Mutational analysis of a minibinder against a type III secretion protein

The binder covers a long surface of a type III secretion protein from Gammaproteobacteria, formed by two helices and the loop that joins them. Nonpolar side chains cluster near the loop, while charged ones dominate farther along the helices. All structures described here are predictions, and each outcome comes from scoring a predicted interface, not from measurement.

Target sequence: MLHELLKVKQIRERSARDEVRKCEYRLEQAQLEVKNKEQELEEYIDWRCKEEQRLYDNIINTEIKQNDLDQLKAKVAQMREKDVLLEQAINEAKQNVVKAKEQLEQARDKHMKAMQAVEKFEEFTKVLDEDAAKEAARLEDLEMEEFTVRPKF

Starting binder, 63 residues: QRIKLNREELFEIILKAIAPFVKKILKSGGGSPERIKRFFRSWPAETNLSPEEIEEIIKKLLQ

Here is the predicted structure of the unmutated complex.
């Protein structure tokens, strides 16, 4: 019974260790997503900068119709809206990193406690096995004494 | 029917058109200087506006 309980705790320790490894991977993936989103925004801004400059150069000191100006305002507003959306995506990805870090810390705490439980039960089991071996040796010695001093019959 | 804009006149028109998005950037993440610089990097003229200067511009536009 006690050795079966130790085996259960060993299985729980391995399961907790595996969970830590999964949380570590999820954190790494969340951190990569932030990097990918930041790169996506930077690439977009580089494109937007060139496109806005092109549009402005076509308009500055040039005779245009009001409709041309309205179309420019709409294009610029649309491009700037995407800046905001990409910034929001980065913020969401960063929140996911915070959540992944919290989950990793919880998994590490559970694994630490499971390791401590295994260590305590291993020591306890070792002591009981040693005591049982001493008692078995004592009983064997008593049996040998009865055999060797047994009177004739 | 036809209009002709110099750089400064265009600047005011575009700033008014993007003012709602400037407000969103200032609200999100506390309006960090790097975020503000990224948003304004290709503004019609190169600009080094601070977050405070941008807030002042927006306040004037909203009056």
């Amino acid at each position: 019974m006690l050795h079966e309980l130790l085996k259960v705790k060993q299985i729980r320790e391995r399961s907790a260790r595996d969970e830590v490894r999964k949380c570590e991977y999820r954190l790494e993936q969340a951190q990569l997503e932030v990097k990918n989103k930041e790169q996506e925004l930077e690439e977009y801004i580089d494109w937007r900068c060139k496109e806005e400059q092109r549009l402005y150069d076509n308009i500055i000191n040039t005779e245009i119709k009001q409709n041309d100006l309205d179309q420019l305002k709409a294009k610029v507003a649309q491009m700037r809206e995407k800046d905001v959306l990409l910034e929001q995506a980065i913020n969401e990805a960063k929140q996911n990193v915070v959540k992944a870090k919290e989950q990793l810390e919880q998994a590490r705490d559970k694994h630490m406690k499971a390791m401590q439980a295994v260590e305590k039960f291993e020591e306890f089991t070792k002591v009981l096995d040693e005591d049982a071996a001493k008692e078995a040796a004592r009983l064997e010695d008593l049996e040998m004494e009865e055999f060797t001093v047994r009177p004739k019959f | 029917q036809r209009i002709k804009l110099n750089r400064e006149e265009l600047f005011e028109i575009i700033l008014k058109a993007i003012a709602p998005f400037v407000k969103k950037i200032l609200k999100s993440g506390g309006g960090s200087p790097e975020r503000i610089k990224r948003f304004f990097r290709s503004w019609p003229a190169e600009t080094n506006l601070s977050p405070e200067e941008i807030e002042e511009i927006i306040k004037k536009l909203l009056q």

In the starting model, binder Ile3 and Leu5 form backbone hydrogen bonds with the target loop. Binder helix 1 lays Leu10, Ile13, Ile14, Ala17, Ile18, Phe21 and Ile25 along a track from target Ile60 to Val84, and helix 2 meets acidic target residues with Arg35, Arg38 and Arg41. Each variant is made from, and compared with, the baseline, meaning the best design so far. All mutations are in the binder.

The helix 2 pair p.Arg38Leu and p.Phe40Asp is predicted to be neutral. Binder Arg38 lies against target Leu41 and Ile45 and forms a salt bridge with Glu87, whereas leucine keeps only the Ile45 contact. Binder Phe40 merely grazes target Arg80, and aspartate finds no stable partner. Neither original side chain appears essential, and the baseline is unchanged.

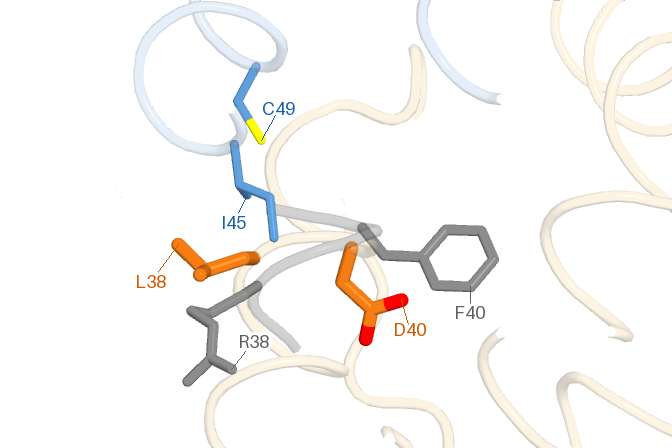
Mutations p.Arg38Leu and p.Phe40Asp near target Ile45 and Cys49, with the old binder overlaid on the new pose; old side chains are gray, new ones orange and target residues blue. Here and below, any dashes link polar atoms that lie close in one sampled model; the description keeps to bonds found in a majority of the models.

The single mutation p.Arg38Phe ranks about level with the baseline and is not kept. The ring rests on target Ile45 but gives up the arginine's interactions with Leu41, Arg48 and Glu87. As with leucine, a nonpolar contact at this position seems able to stand in for the charged side chain.

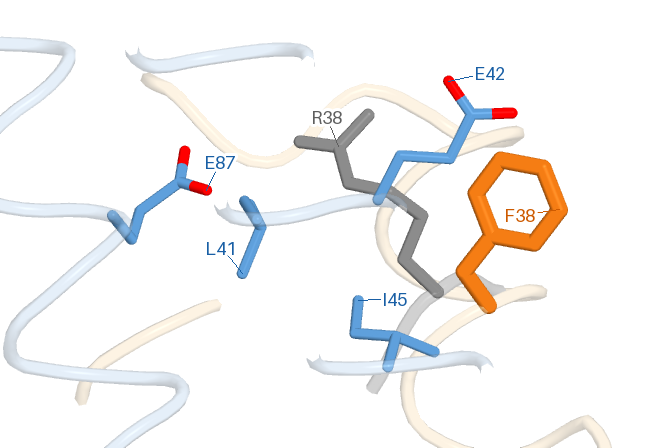
Mutation p.Arg38Phe with target Leu41, Glu42, Ile45 and Glu87.

In helix 1, p.Phe21Leu is predicted to be neutral. Leucine no longer reaches target Ala77 but still touches Arg80, Glu81 and Val84, as phenylalanine does. An aromatic ring therefore looks unnecessary on this partly charged patch, although the exchange brings no clear gain and is not adopted.

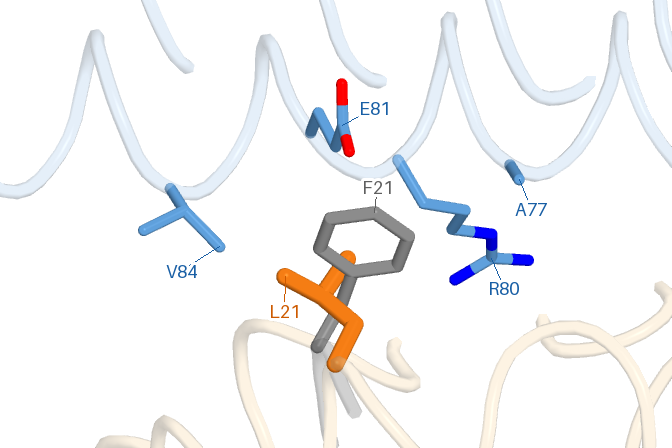
Mutation p.Phe21Leu with target Ala77, Arg80, Glu81 and Val84.

The variant p.Leu10Lys, early in helix 1, ranks far worse. Binder Leu10 nestles among target Tyr56, Ile59 and Ile60, beside the loop. With lysine the complex cannot be modelled reliably, so no new contacts can be described. A likely cause is the cost of taking a charged amine out of water and placing it among nonpolar groups.

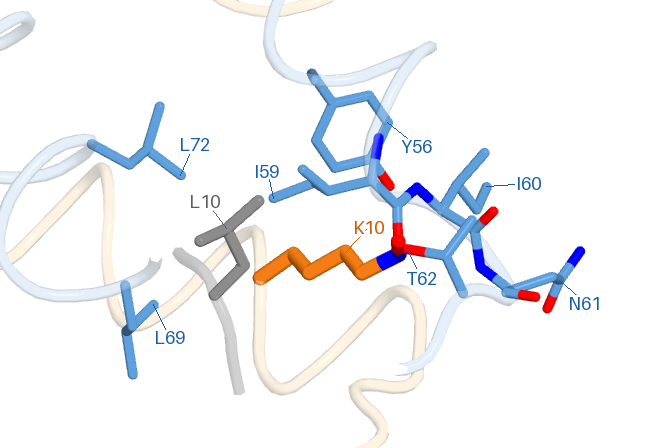
Mutation p.Leu10Lys amid target residues including Tyr56, Ile59, Ile60, Leu69 and Leu72.

In helix 2, p.Arg35His is predicted to be neutral, and the starting design remains the baseline. Binder Arg35 forms a salt bridge with target Glu87 and a hydrogen bond with Asn91. The shorter histidine loses the latter but touches and hydrogen bonds to target Glu87, suggesting that a polar partner can serve here without a full positive charge.

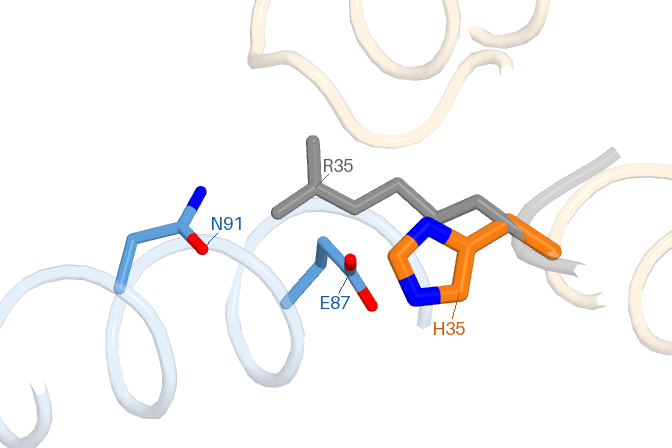
Mutation p.Arg35His with target Glu87 and Asn91.

Combining p.Leu10Met in helix 1 with p.Phe39Gly in helix 2 leaves the ranking about the same. Methionine retains target Ile59 and Ile60 and trades Tyr56 for Leu72, consistent with a site that accepts different shapes provided they are nonpolar. Glycine gives up the phenylalanine's packing against target Arg80 and Asp83 but preserves the backbone hydrogen bond to Arg80. Neither mutation is carried forward.

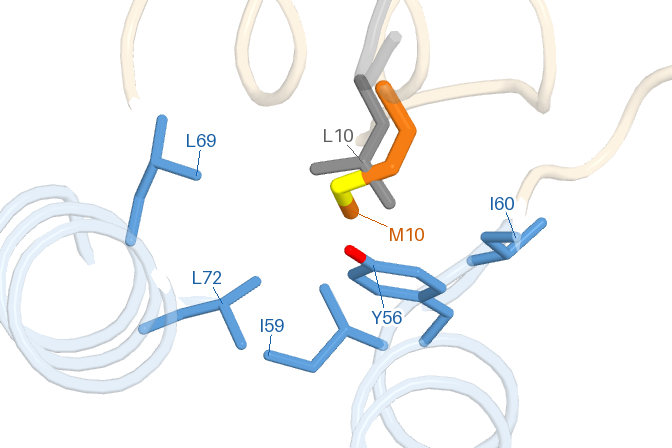
Mutation p.Leu10Met with target Tyr56, Ile59, Ile60, Leu69 and Leu72.

Near the end of helix 1, p.Ile25Leu is predicted to be beneficial. Isoleucine touches only target Val84, while leucine also lies against Glu87. Leucine branches farther from the backbone, which may help it span both residues, and it generally suits a helix better. Some contacts elsewhere lapse, including that of binder Arg41 with target Cys49. This variant becomes the baseline.

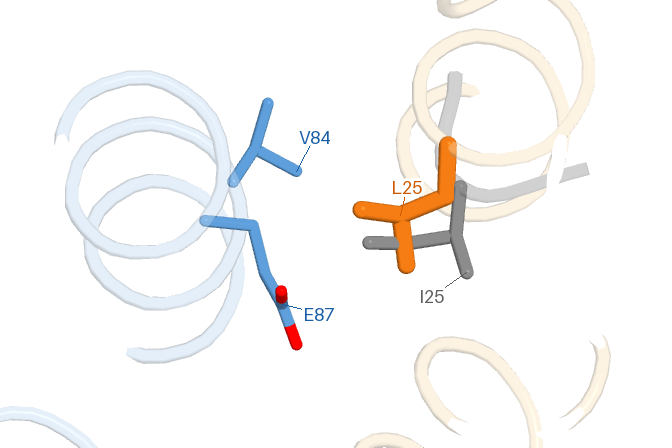
Mutation p.Ile25Leu with target Val84 and Glu87.

Adding p.Phe21Val in helix 1 and p.Ser42Glu in helix 2 gives a variant that ranks better. Valine stays against target Arg80 and Glu81 but loses Ala77 and Val84. Glutamate keeps the serine's contact with target Cys49 and gains a salt bridge to Arg80, despite lying near the similarly charged Glu52. Binder Lys24 also comes to rest on target Glu81. The salt bridge is a plausible source of the gain, but neither mutation is tested alone. Both join Leu25 in the baseline.

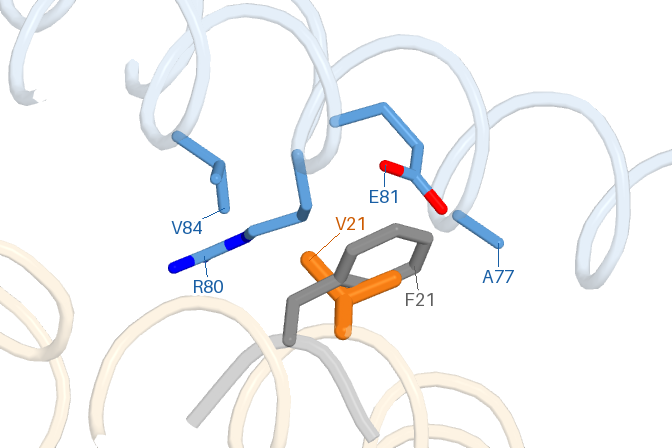
Mutation p.Phe21Val with target Ala77, Arg80, Glu81 and Val84.

Together, p.Ile3Arg in the N-terminal loop and p.Phe39His in helix 2 are predicted to be strongly deleterious. Arginine maintains the backbone pairing with target Ile64 but loses the isoleucine's contact with Gln66. Histidine stops packing against target Arg80, yet adds contacts with Leu41 and Ile45 and hydrogen bonds to Arg48, Asp83 and Glu87. These exchanges do not readily explain so large a drop, and the two mutations cannot be separated.

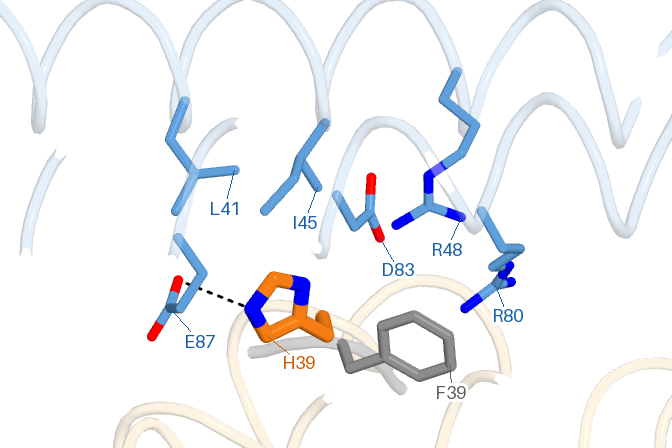
Mutation p.Phe39His with target Leu41, Ile45, Arg48, Arg80, Asp83 and Glu87.

A variant carrying p.Ile14Tyr and p.Ala17Glu, both in the middle of helix 1, ranks far worse. Binder Ile14 fits among target Tyr56, Leu72, Lys73 and Val76. Of these, tyrosine retains only Val76, reaching instead to hydrogen bond with target Arg80. Glutamate touches target Lys73 as alanine does, with no salt bridge despite the opposite charges. This pair alone does not show which mutation is responsible.

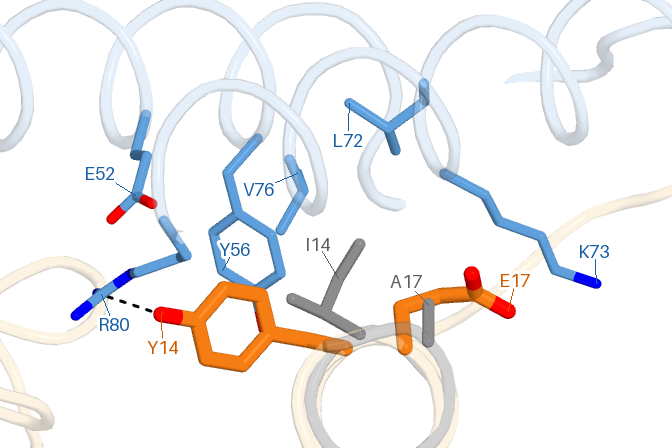
Mutations p.Ile14Tyr and p.Ala17Glu with target Glu52, Tyr56, Leu72, Lys73, Val76 and Arg80.

On its own, p.Ile14Tyr is predicted to be strongly deleterious, so it suffices for a large loss. The tyrosine hydrogen bonds to target Glu52 and Arg80 but again abandons Tyr56, Leu72 and Lys73, and binder Phe11 parts from target Tyr56. The ring is probably too long for the space that isoleucine fills, and its polar bonds appear not to repay the lost packing.

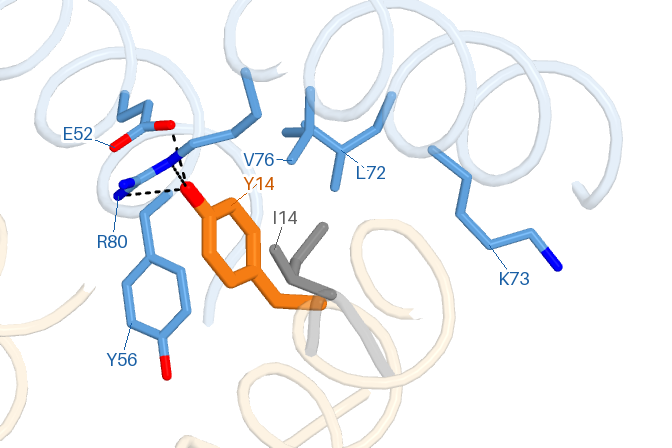
Mutation p.Ile14Tyr with target Glu52, Tyr56, Leu72, Lys73, Val76 and Arg80.

When p.Ile3Arg accompanies p.Ile14Tyr, the design ranks far below the baseline. It yields no dependable binding arrangement, so the fate of the contacts at target Ile64 and Gln66, and around Leu72, is unknown. The tyrosine could account for a large drop by itself, leaving the arginine's contribution unresolved.

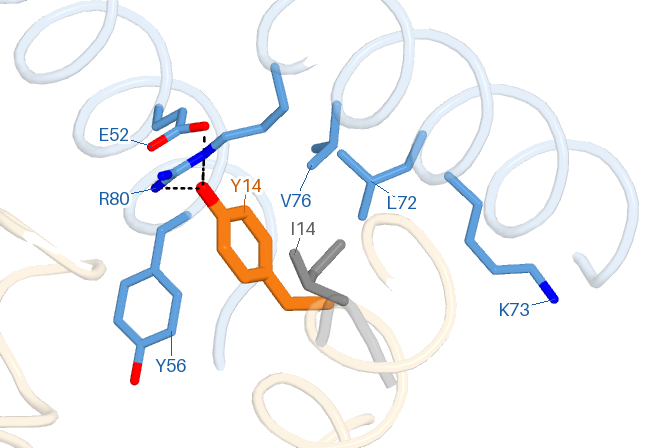
Mutation p.Ile14Tyr in this double variant, with target Glu52, Tyr56, Leu72, Lys73, Val76 and Arg80.

One turn along helix 1, p.Ile18Lys is predicted to be strongly deleterious. Binder Ile18 leans on target Arg80. Lysine gains a salt bridge with target Glu52, a hydrogen bond to Tyr56 and contact with Val76, but brings its positive charge close to that of Arg80. Repulsion and partial burial of the amine may outweigh the new bonds. Binder Phe11, Lys24 and Leu25 also lose contacts, hinting at a disturbance along the helix.

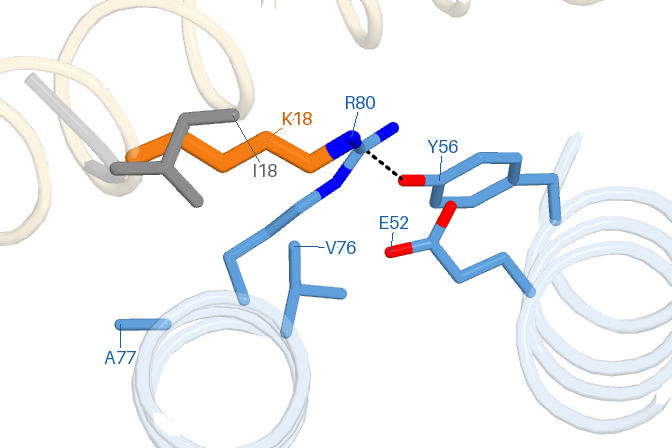
Mutation p.Ile18Lys with target Glu52, Tyr56, Val76, Ala77 and Arg80.

The pairing of p.Arg2Ser, in the N-terminal loop, with p.Ile14Tyr ranks far worse. Serine removes a positive charge from beside target Lys65 and touches Glu63 instead. Tyrosine once more leaves target Tyr56, Leu72 and Lys73 for Glu52 and Arg80. Any relief of repulsion at the terminus seems too small to offset that loss.

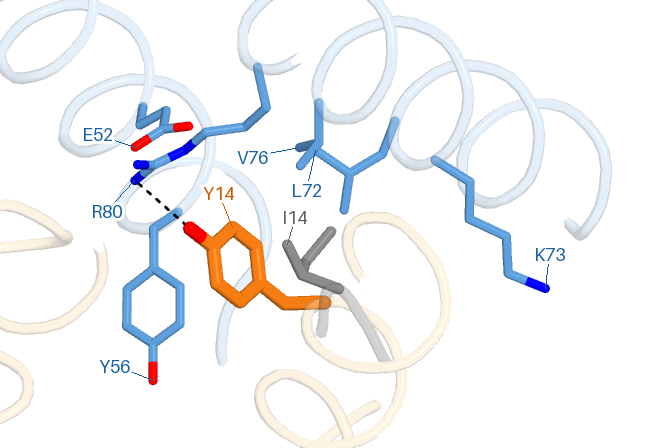
The site of p.Ile14Tyr, showing target Glu52, Tyr56, Leu72, Lys73, Val76 and Arg80.

The mutation p.Leu25Asp is predicted to be strongly deleterious. Leucine covers target Val84 and Glu87, whereas aspartate reaches only Val84. A carboxylate is a poor partner for valine and is probably repelled by the acidic target residues nearby. In helix 2, binder Arg35 also loses its hydrogen bond to target Asn91.

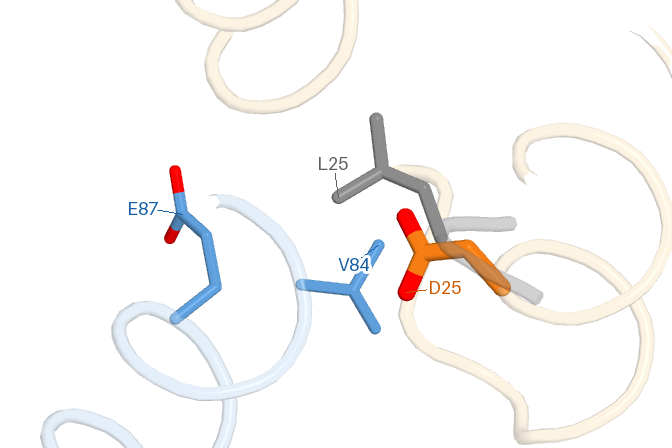
Mutation p.Leu25Asp with target Val84 and Glu87.

With p.Leu25Tyr and p.Arg38His together, the variant ranks worse, and the baseline stands. Tyrosine keeps target Val84 and Glu87 and adds Asp83. Histidine retains target Ile45 and hydrogen bonds to Glu42, but loses Leu41 and the salt bridge to Glu87. Since earlier replacements of binder Arg38 are tolerated, the bulk of tyrosine may be responsible, though neither mutation is isolated.

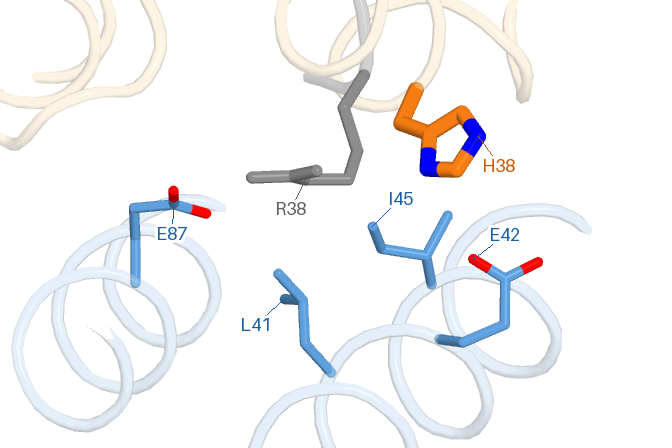
Mutation p.Arg38His with target Leu41, Glu42, Ile45 and Glu87.

The best design overall carries p.Phe21Val, p.Ile25Leu and p.Ser42Glu. It ranks far better than the starting binder, and its interface is predicted with confidence.

Final sequence: QRIKLNREELFEIILKAIAPVVKKLLKSGGGSPERIKRFFREWPAETNLSPEEIEEIIKKLLQ

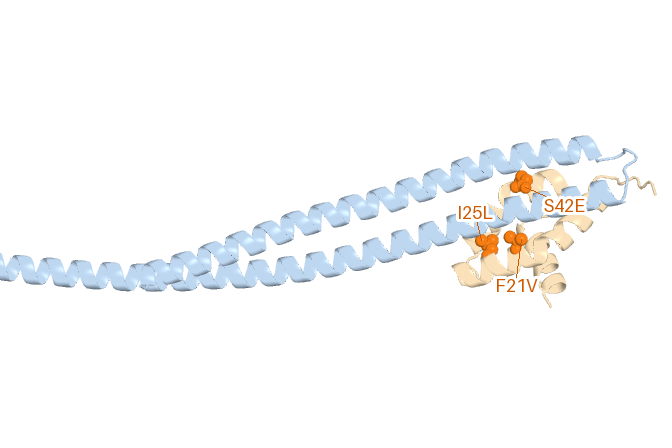
The whole final complex, with the target pale blue, the binder pale orange and the side chains introduced by p.Phe21Val, p.Ile25Leu and p.Ser42Glu as orange spheres.

For this target, the predictions favor an interface carried by an aliphatic stripe on binder helix 1, alongside backbone pairing from binder positions 3 and 5 to the target loop. Position 10 suits leucine, and apparently methionine, near target Ile60. Isoleucine is favored at position 14, among target Tyr56, Leu72 and Val76, and at position 18, against target Arg80. At position 25, leucine over target Val84 and Glu87 is the best residue tried. Valine at 21 and glutamate at 42, the latter bridging to target Arg80, are favored as a pair, while positions 35 and 38 tolerate some substitution in the starting design.

The predictions disfavor lysine at binder positions 10 and 18, aspartate at 25, tyrosine at 14, and arginine at 3 combined with histidine at 39. Although the target surface is rich in charge, the models favor keeping the central stripe compact and nonpolar over adding hydrogen bonds or salt bridges within it.